Side-chain changes in a minibinder designed against ribonuclease VapC

The target was ribonuclease VapC from Archaeoglobi.

Target sequence: MKVFFDTNFLVSLIVETEFSERARKVLESYIDSDFITSINVLEEVSFILRKLMKMRNEDMVEKLRKLLEGLEIEVIEHLPLEEFFEVLREYPLLPNDALIAATCRYYGIRRIATFDEDFKRVDFLEIITEGF

Starting binder sequence: MTKEERKEVIKAIKNQQEAFKIFEKYALARFKESGKEDKRKEVYDIIMRGNTGIFPDFEELIKEVDEVLE

Structure prediction before any mutation:
Amino acid sequence: MKVFFDTNFLVSLIVETEFSERARKVLESYIDSDFITSINVLEEVSFILRKLMKMRNEDMVEKLRKLLEGLEIEVIEHLPLEEFFEVLREYPLLPNDALIAATCRYYGIRRIATFDEDFKRVDFLEIITEGF
Amino acid sequence: MTKEERKEVIKAIKNQQEAFKIFEKYALARFKESGKEDKRKEVYDIIMRGNTGIFPDFEELIKEVDEVLE
């Protein structure tokens, strides 16, 4: 079983947020799953950690590496351009969310861990963080 | 990696986040009691370091809060 980790979910594992307890419970419930994210999500996480949380770059790299290795999170680095364009046309999503949704569809990932309600519009994704 | 190794990582995340919440509660209560609004930025910067540090030393961070609000 594959689970995709969105930006706000990963941030809530790296620093304490209002969502952190829920995020940990999701990890526990899906502990046997294949944990997956993407390079564009890591770019967004990095932006938040640096810009909004004022984390130093070297601390940011260390926290990201520890999380990815410690939880064995796979990082998807490639998506065909037309897959992104198709989702961007089909769904009323901001481009970063459309990229995530397209990545999930292309790689056969049906479950997303996110606190962003915009993914409710995506009929091929189950938001697994609801109910926690 | 084993299921048990993942559980230990999740437990470590939980323990660090819970320790930060205890520290944050102390620091915010101390700041509110002090009435020193001119120290808000300094206190919140200390709190931010407790949340973003690799291995924050909460005993030292408590001392820093206490010193700022003396």

All structures, and the effect of every sequence change on binding, were inferred from computational predictions rather than measured.

1. Under R6->F, V9->R and G53->S, predicted binding was far worse, and the binder could not be placed reliably. Its R6 had hydrogen-bonded to the backbone of target I31, S33 and L71, V9 had rested against target G70 and L71, and the backbone of G53 had bonded to target K63. Phenylalanine cannot supply arginine's hydrogen bonds, and a charge may suit the V9 site poorly, but the swaps could not be judged separately.

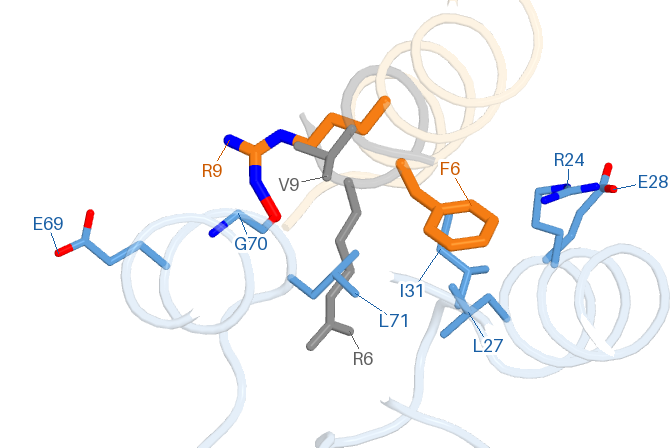
R6->F and V9->R near target I31, G70 and L71, with old side chains gray, new ones orange and target residues blue. Only one of the repeated predictions is pictured each time, with dashes for its possible hydrogen bonds; the text goes by what most predictions agree on, which may be fewer bonds.

2. Modeling suggested that, upon I13->E, Q16->K and F55->Y, the binder lost much of its affinity, and no dependable complex emerged. Binder I13 had packed against target R24, while Q16 and F55 had only grazed target K63 and K66, respectively. Replacing a nonpolar contact with a carboxylate, or bringing lysine near K63, might each have been costly.

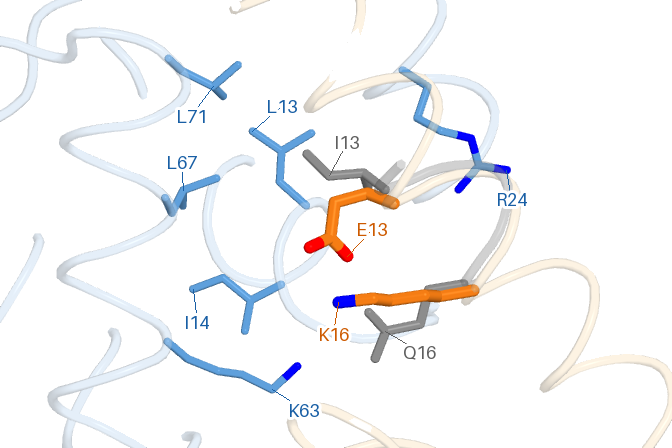
I13->E and Q16->K with target L13, R24, K63 and L67.

3. With K14->R applied, predicted binding was reduced. Arginine lay against target R24 just as lysine had. Elsewhere, binder K21 gained a salt bridge to target E16, and binder F55 settled against target K66, so the contacts did not explain the decline.

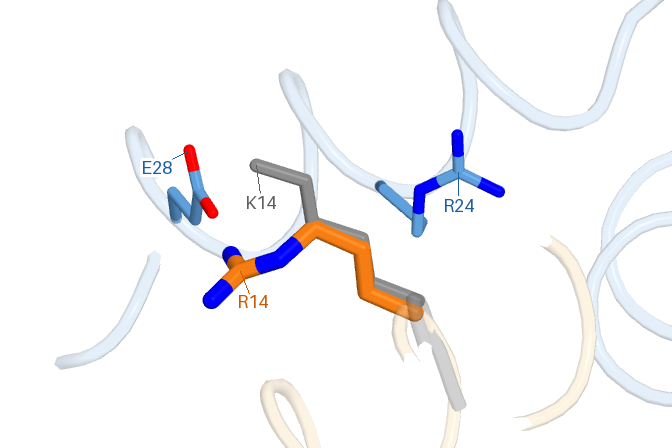
K14->R beside target R24 and E28.

4. Under K7->M, K21->N and M48->F, computed binding was much worse, leaving the binder's position uncertain. Binder K7, K21 and M48 had contacted target I31, E16 and M53, respectively. A rigid ring may have fitted against M53 less easily than flexible methionine, although either lysine swap could also have contributed.

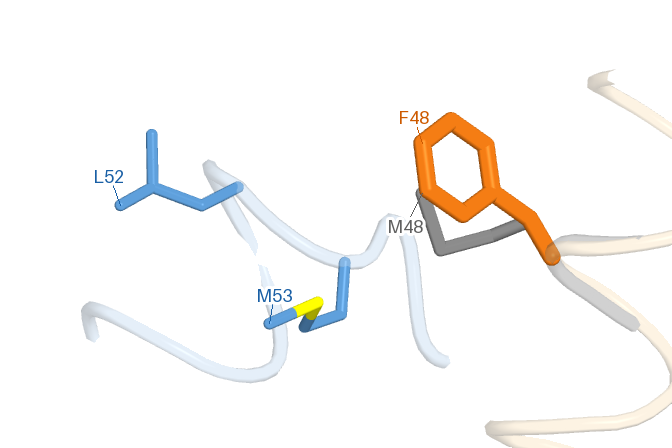
M48->F beside target L52 and M53.

5. Upon R6->M, the modeled binder lost affinity. Methionine preserved the packing against target I31, F35 and L71 but gave up the hydrogen bonds to the backbone of target I31, S33 and L71. This single swap suggested that arginine did two jobs here: its aliphatic stem covered a hydrophobic patch, and its guanidinium tip engaged exposed backbone carbonyls.

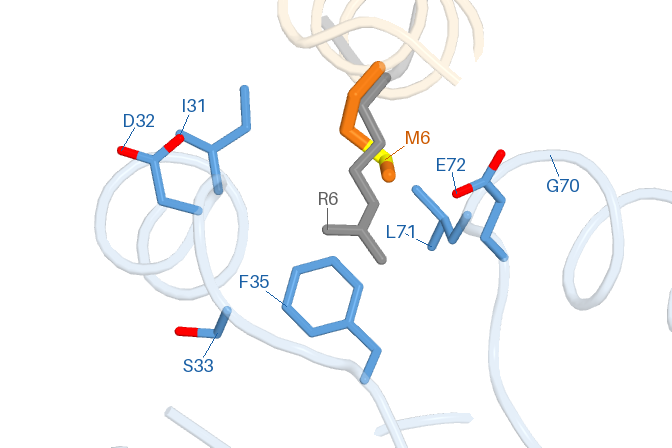
R6->M among target I31, S33, F35 and L71.

6. With E5->R applied, binding was predicted to be enhanced, and this variant became the best design so far. Glutamate had made no lasting contact, whereas arginine brushed target E69, G70 and E72. Binder T2 now packed against and hydrogen-bonded to target E72, which M1 no longer packed against, and binder R6 gained a hydrogen bond to the E72 backbone. Reversing the charge beside this acidic stretch plausibly helped the start of the first helix settle.

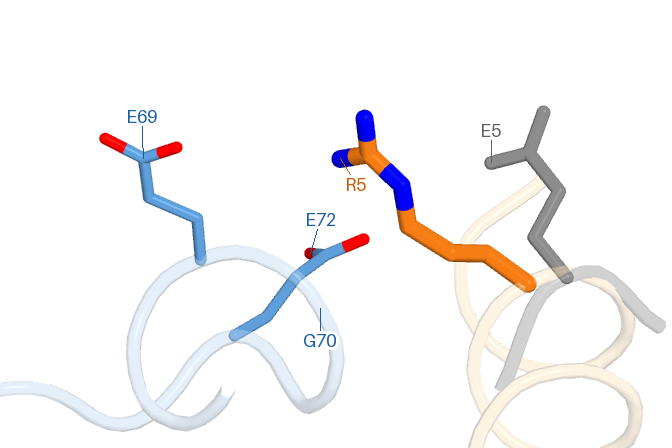
E5->R near target E69, G70 and E72.

7. Under K14->R, now on the design carrying R5, predicted binding was essentially unaffected, and the swap was not kept. Either side chain simply packed against target R24. Together with the third variant, this indicated that arginine at binder position 14 offered no advantage by itself.

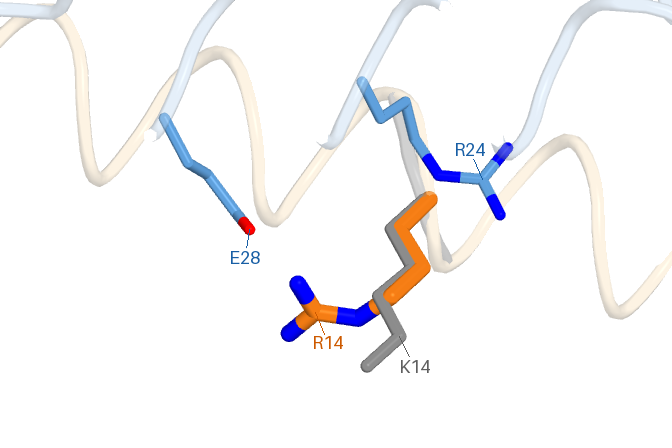
K14->R next to target R24 and E28.

8. Modeling suggested that, upon R6->F and I54->P, the binder suffered a large loss of affinity, with no trustworthy binding mode. Phenylalanine again removed the donors with which binder R6 gripped the target backbone. Binder I54, in a loop, had lain against target D59, E62 and K63, and proline could have both reduced that contact and constrained the loop.

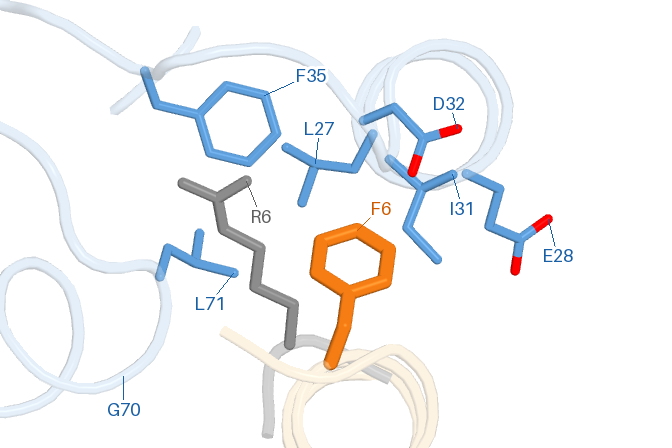
R6->F with target I31, D32, F35 and L71.

9. With K3->H applied, binding was presumably reduced. Histidine still packed against target I31 and D32, but the salt bridge to D32 disappeared. It hydrogen-bonded to target E72 instead, while binder T2 lost its hold on that residue. A new salt bridge from binder R6 to E72 and packing of binder F55 on target K66 evidently did not compensate. A largely neutral imidazole was probably a poorer partner for D32 than a full positive charge.

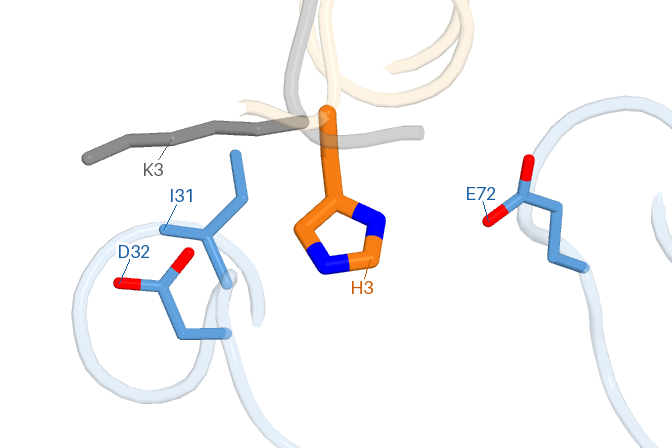
K3->H with target I31, D32 and E72.

10. Under T52->S, computed binding was worse. Threonine, in the binder's second helix, had packed against target M53 and M55, whereas serine only skimmed them and K63. Salt bridges appeared from binder R5 to target E72 and from binder K21 to target E16, yet did not offset the change. The threonine methyl group therefore seemed to provide useful contact with the methionines.

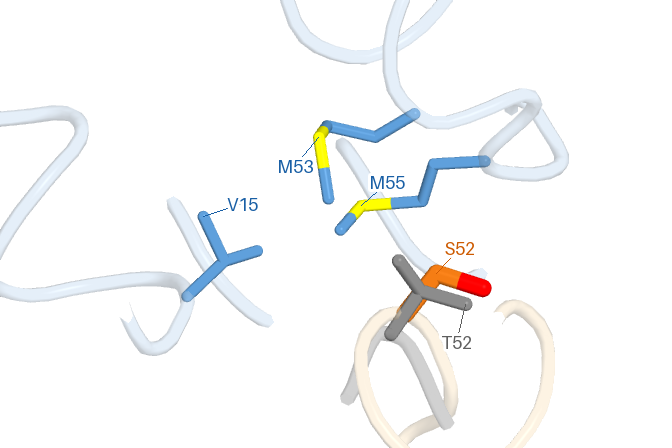
T52->S beside target V15, M53 and M55.

11. Upon K14->R, K21->L and E24->K, the binder was predicted to gain affinity, and all three swaps entered the best design so far. Binder R14 stayed against target R24 and now also formed a salt bridge with target E28. Binder L21 packed on target E16 as lysine had. Binder E24 had sat close to the like-charged E16, while K24 made no persistent contact. Relief of that repulsion was a plausible benefit, particularly as K14->R had not helped alone, but its contribution was not isolated.

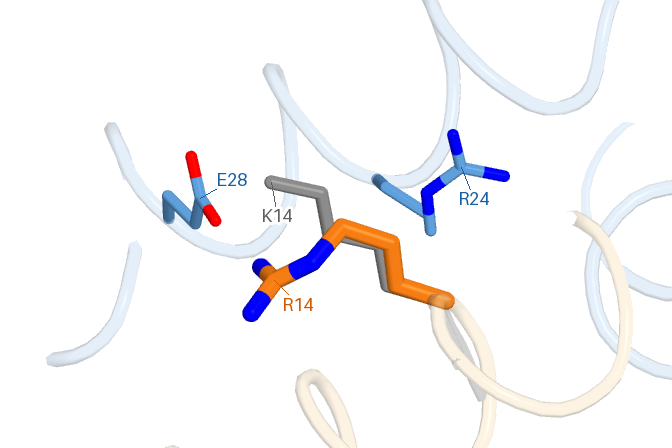
K14->R shown with target R24 and E28.

12. With I10->D, I13->L and R14->Y applied, predicted binding was sharply reduced, and the complex could not be modeled with confidence. Binder I10 had packed against target L27 and E28, so aspartate would have put a negative charge beside both a leucine and another carboxylate. The other swaps altered the side chains lying against target R24, and tyrosine could not preserve the salt bridge to E28.

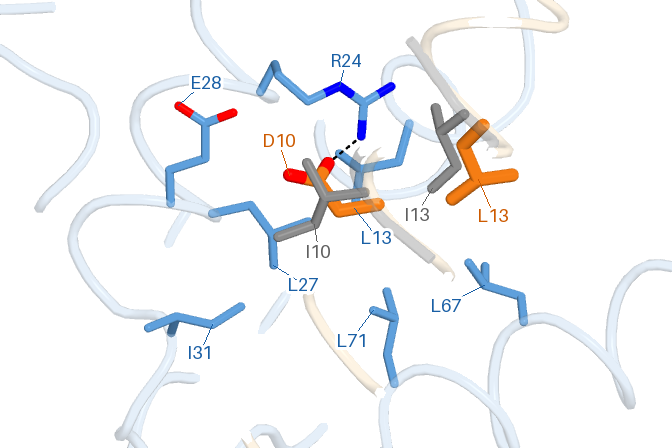
I10->D and I13->L with target R24, L27 and E28.

13. Under Q17->L and L21->K, modeled binding was far worse. Binder Q17 had hydrogen-bonded to the backbone of target S12 and V15, and to target S20 and R24. Leucine merely packed against V15 and E16, and binder I13 also lost its contact with R24. Because K21 touched target E16 as L21 had, and had been tolerated in earlier designs, the loss of the glutamine's polar network was the likelier cause.

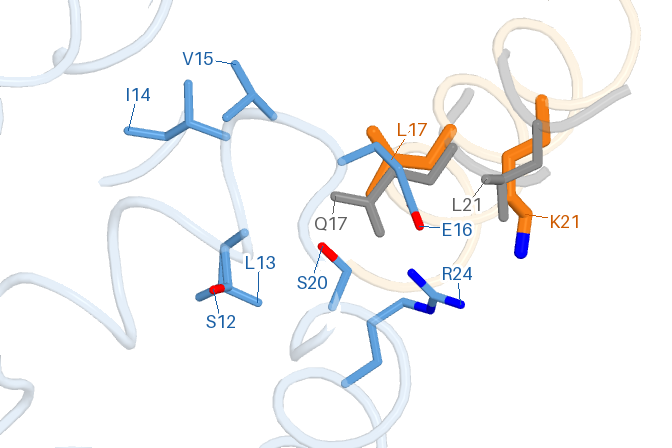
Q17->L and L21->K with target S12, V15, E16, S20 and R24.

14. Modeling suggested that, upon R5->E, R14->K and I54->N, the binder lost affinity. Restoring E5 was accompanied by loss of the hydrogen bonds from binder T2 and R6 to target E72, while binder M1 took up contacts with target G70, L71 and E72. Binder K14 lacked the salt bridge to target E28, and N54 touched target D59 and E62 but no longer K63. Each swap thus gave something up, and their shares remained unresolved.

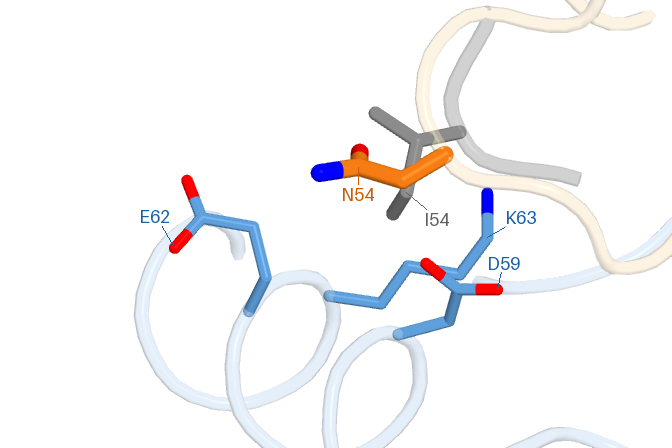
I54->N beside target D59, E62 and K63.

15. With R6->A, N51->R and T52->Y applied, expected binding was greatly reduced, and no reliable arrangement of the partners was found. Alanine was too short to reproduce the hydrogen bonds or packing of binder R6. Binder N51 had bonded to the backbone of target E16, and T52 had fitted against target M53 and M55. Much larger side chains at these neighboring positions may have crowded the second helix away from the target.

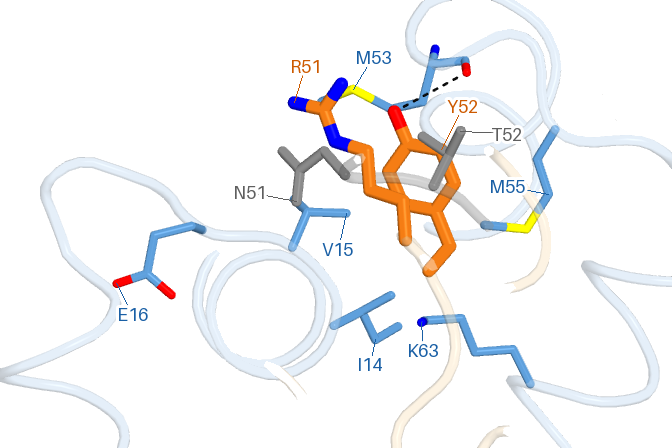
N51->R and T52->Y with target V15, E16, M53 and M55.

16. Under R5->E, Q17->K and M48->K, predicted binding was much worse, and the binder's placement was again doubtful. Glutamate returned a negative charge to the vicinity of target E69 and E72. Lysine at binder position 17 could not both donate and accept hydrogen bonds as glutamine did, and would have approached the positive target R24. At binder position 48, lysine replaced a nonpolar partner of target M53. Any of these could have contributed.

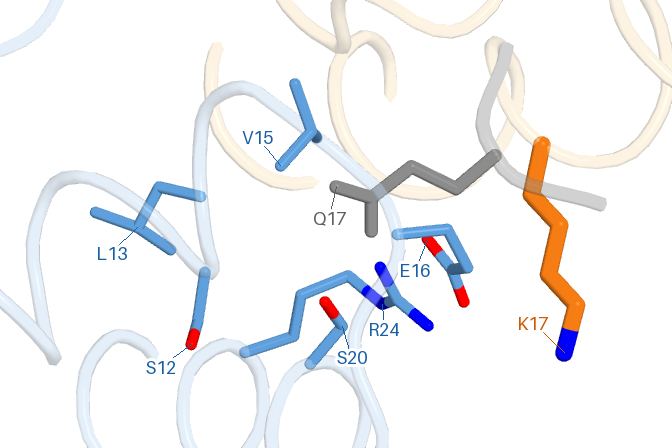
Q17->K with target S12, V15, E16, S20 and R24.

17. Upon N51->L, the modeled binder lost a great deal of affinity and had no well-defined position on the target. Asparagine had packed against target V15 and E16 while hydrogen-bonding to the E16 backbone. Leucine is of broadly similar size but has no polar group, so this single swap pointed to the amide's hydrogen bond as an important anchor, although a difference in shape may also have mattered.

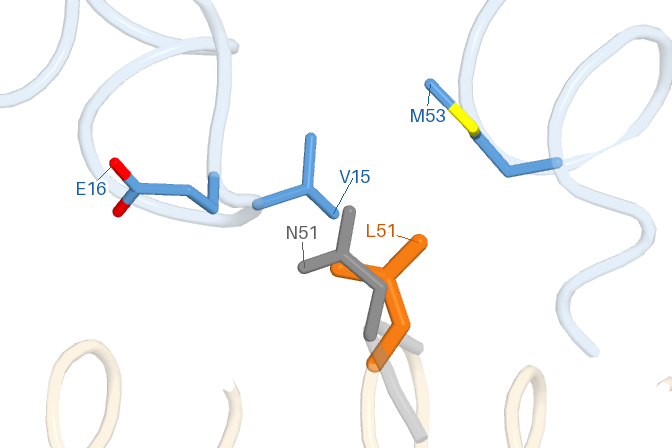
N51->L beside target V15, E16 and M53.

18. With R6->Y applied, binding was predicted to be severely reduced, and no credible complex was obtained. A single hydroxyl could hardly replace the bonds from arginine to the backbone of target I31, S33, L71 and E72. Since methionine had earlier preserved the packing at a smaller cost, the rigid ring probably also fitted poorly against target I31, F35 and L71.

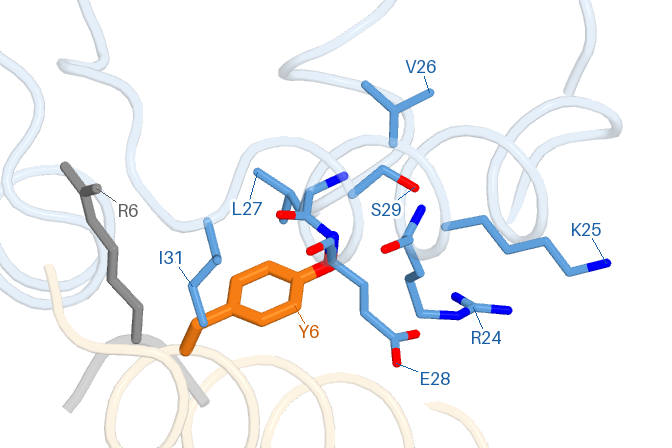
R6->Y with target L27, E28 and I31.

19. Under K3->R and N15->E, predicted binding was better, and both swaps were kept. Binder R3 retained the salt bridge to target D32 and the packing on I31, though it no longer packed against D32. Neither asparagine nor glutamate at binder position 15 made sustained contact with the target. Guanidinium may have paired more favorably with D32, but the contacts offered no clear explanation, and neither swap was tested alone.

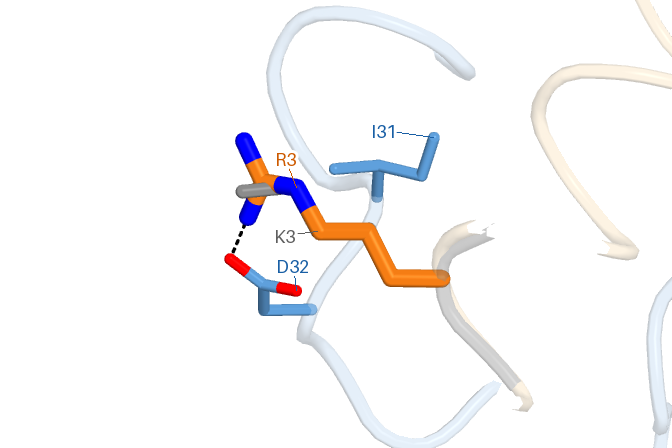
K3->R beside target I31 and D32.

This last variant was the best overall, with a confidently modeled interface and far better predicted binding than the starting design. It carried K3->R, E5->R, K14->R, N15->E, K21->L and E24->K. In its model, binder R5 packed against target G70, and binder R14 lay against target R24 without the earlier salt bridge to E28.

Final binder sequence: MTRERRKEVIKAIREQQEAFLIFKKYALARFKESGKEDKRKEVYDIIMRGNTGIFPDFEELIKEVDEVLE

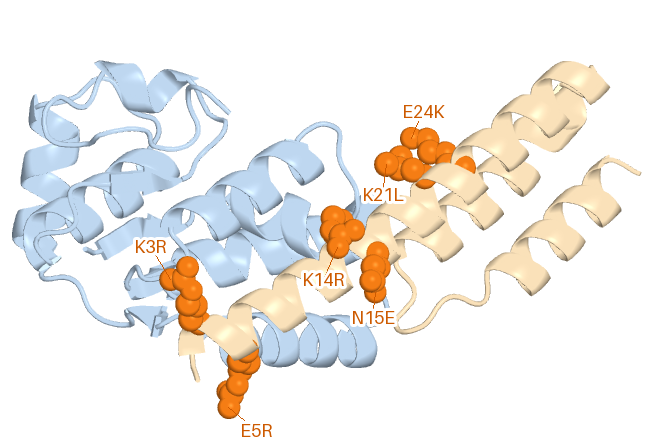
The final complex, with the target pale blue, the binder pale orange and side chains that differ from the start as orange spheres.

Taken together, the predictions favored a binder that hydrogen-bonded to the target's exposed backbone. Binder position 6 called for arginine, reaching target I31, S33, L71 and E72, and position 51 for asparagine, bonding to target E16. Glutamine at position 17, bonding to target S12, V15, S20 and R24, appeared similarly important, although it was never changed alone.

Around these anchors, the models favored positive charge at binder position 3, opposite target D32, and at position 5, near target E69 and E72, as well as threonine over serine at position 52, against target M53 and M55. Nonpolar packing came from binder V9, I10, I13, M48 and I54, whose individual importance remained uncertain because they were only changed in combination.

The predictions argued against aromatic or purely nonpolar replacements for the hydrogen-bonding anchors, against acidic side chains facing the target's glutamates and, more tentatively, against charges at the nonpolar packing sites. Salt bridges gained elsewhere did not rescue variants that had given up an established contact.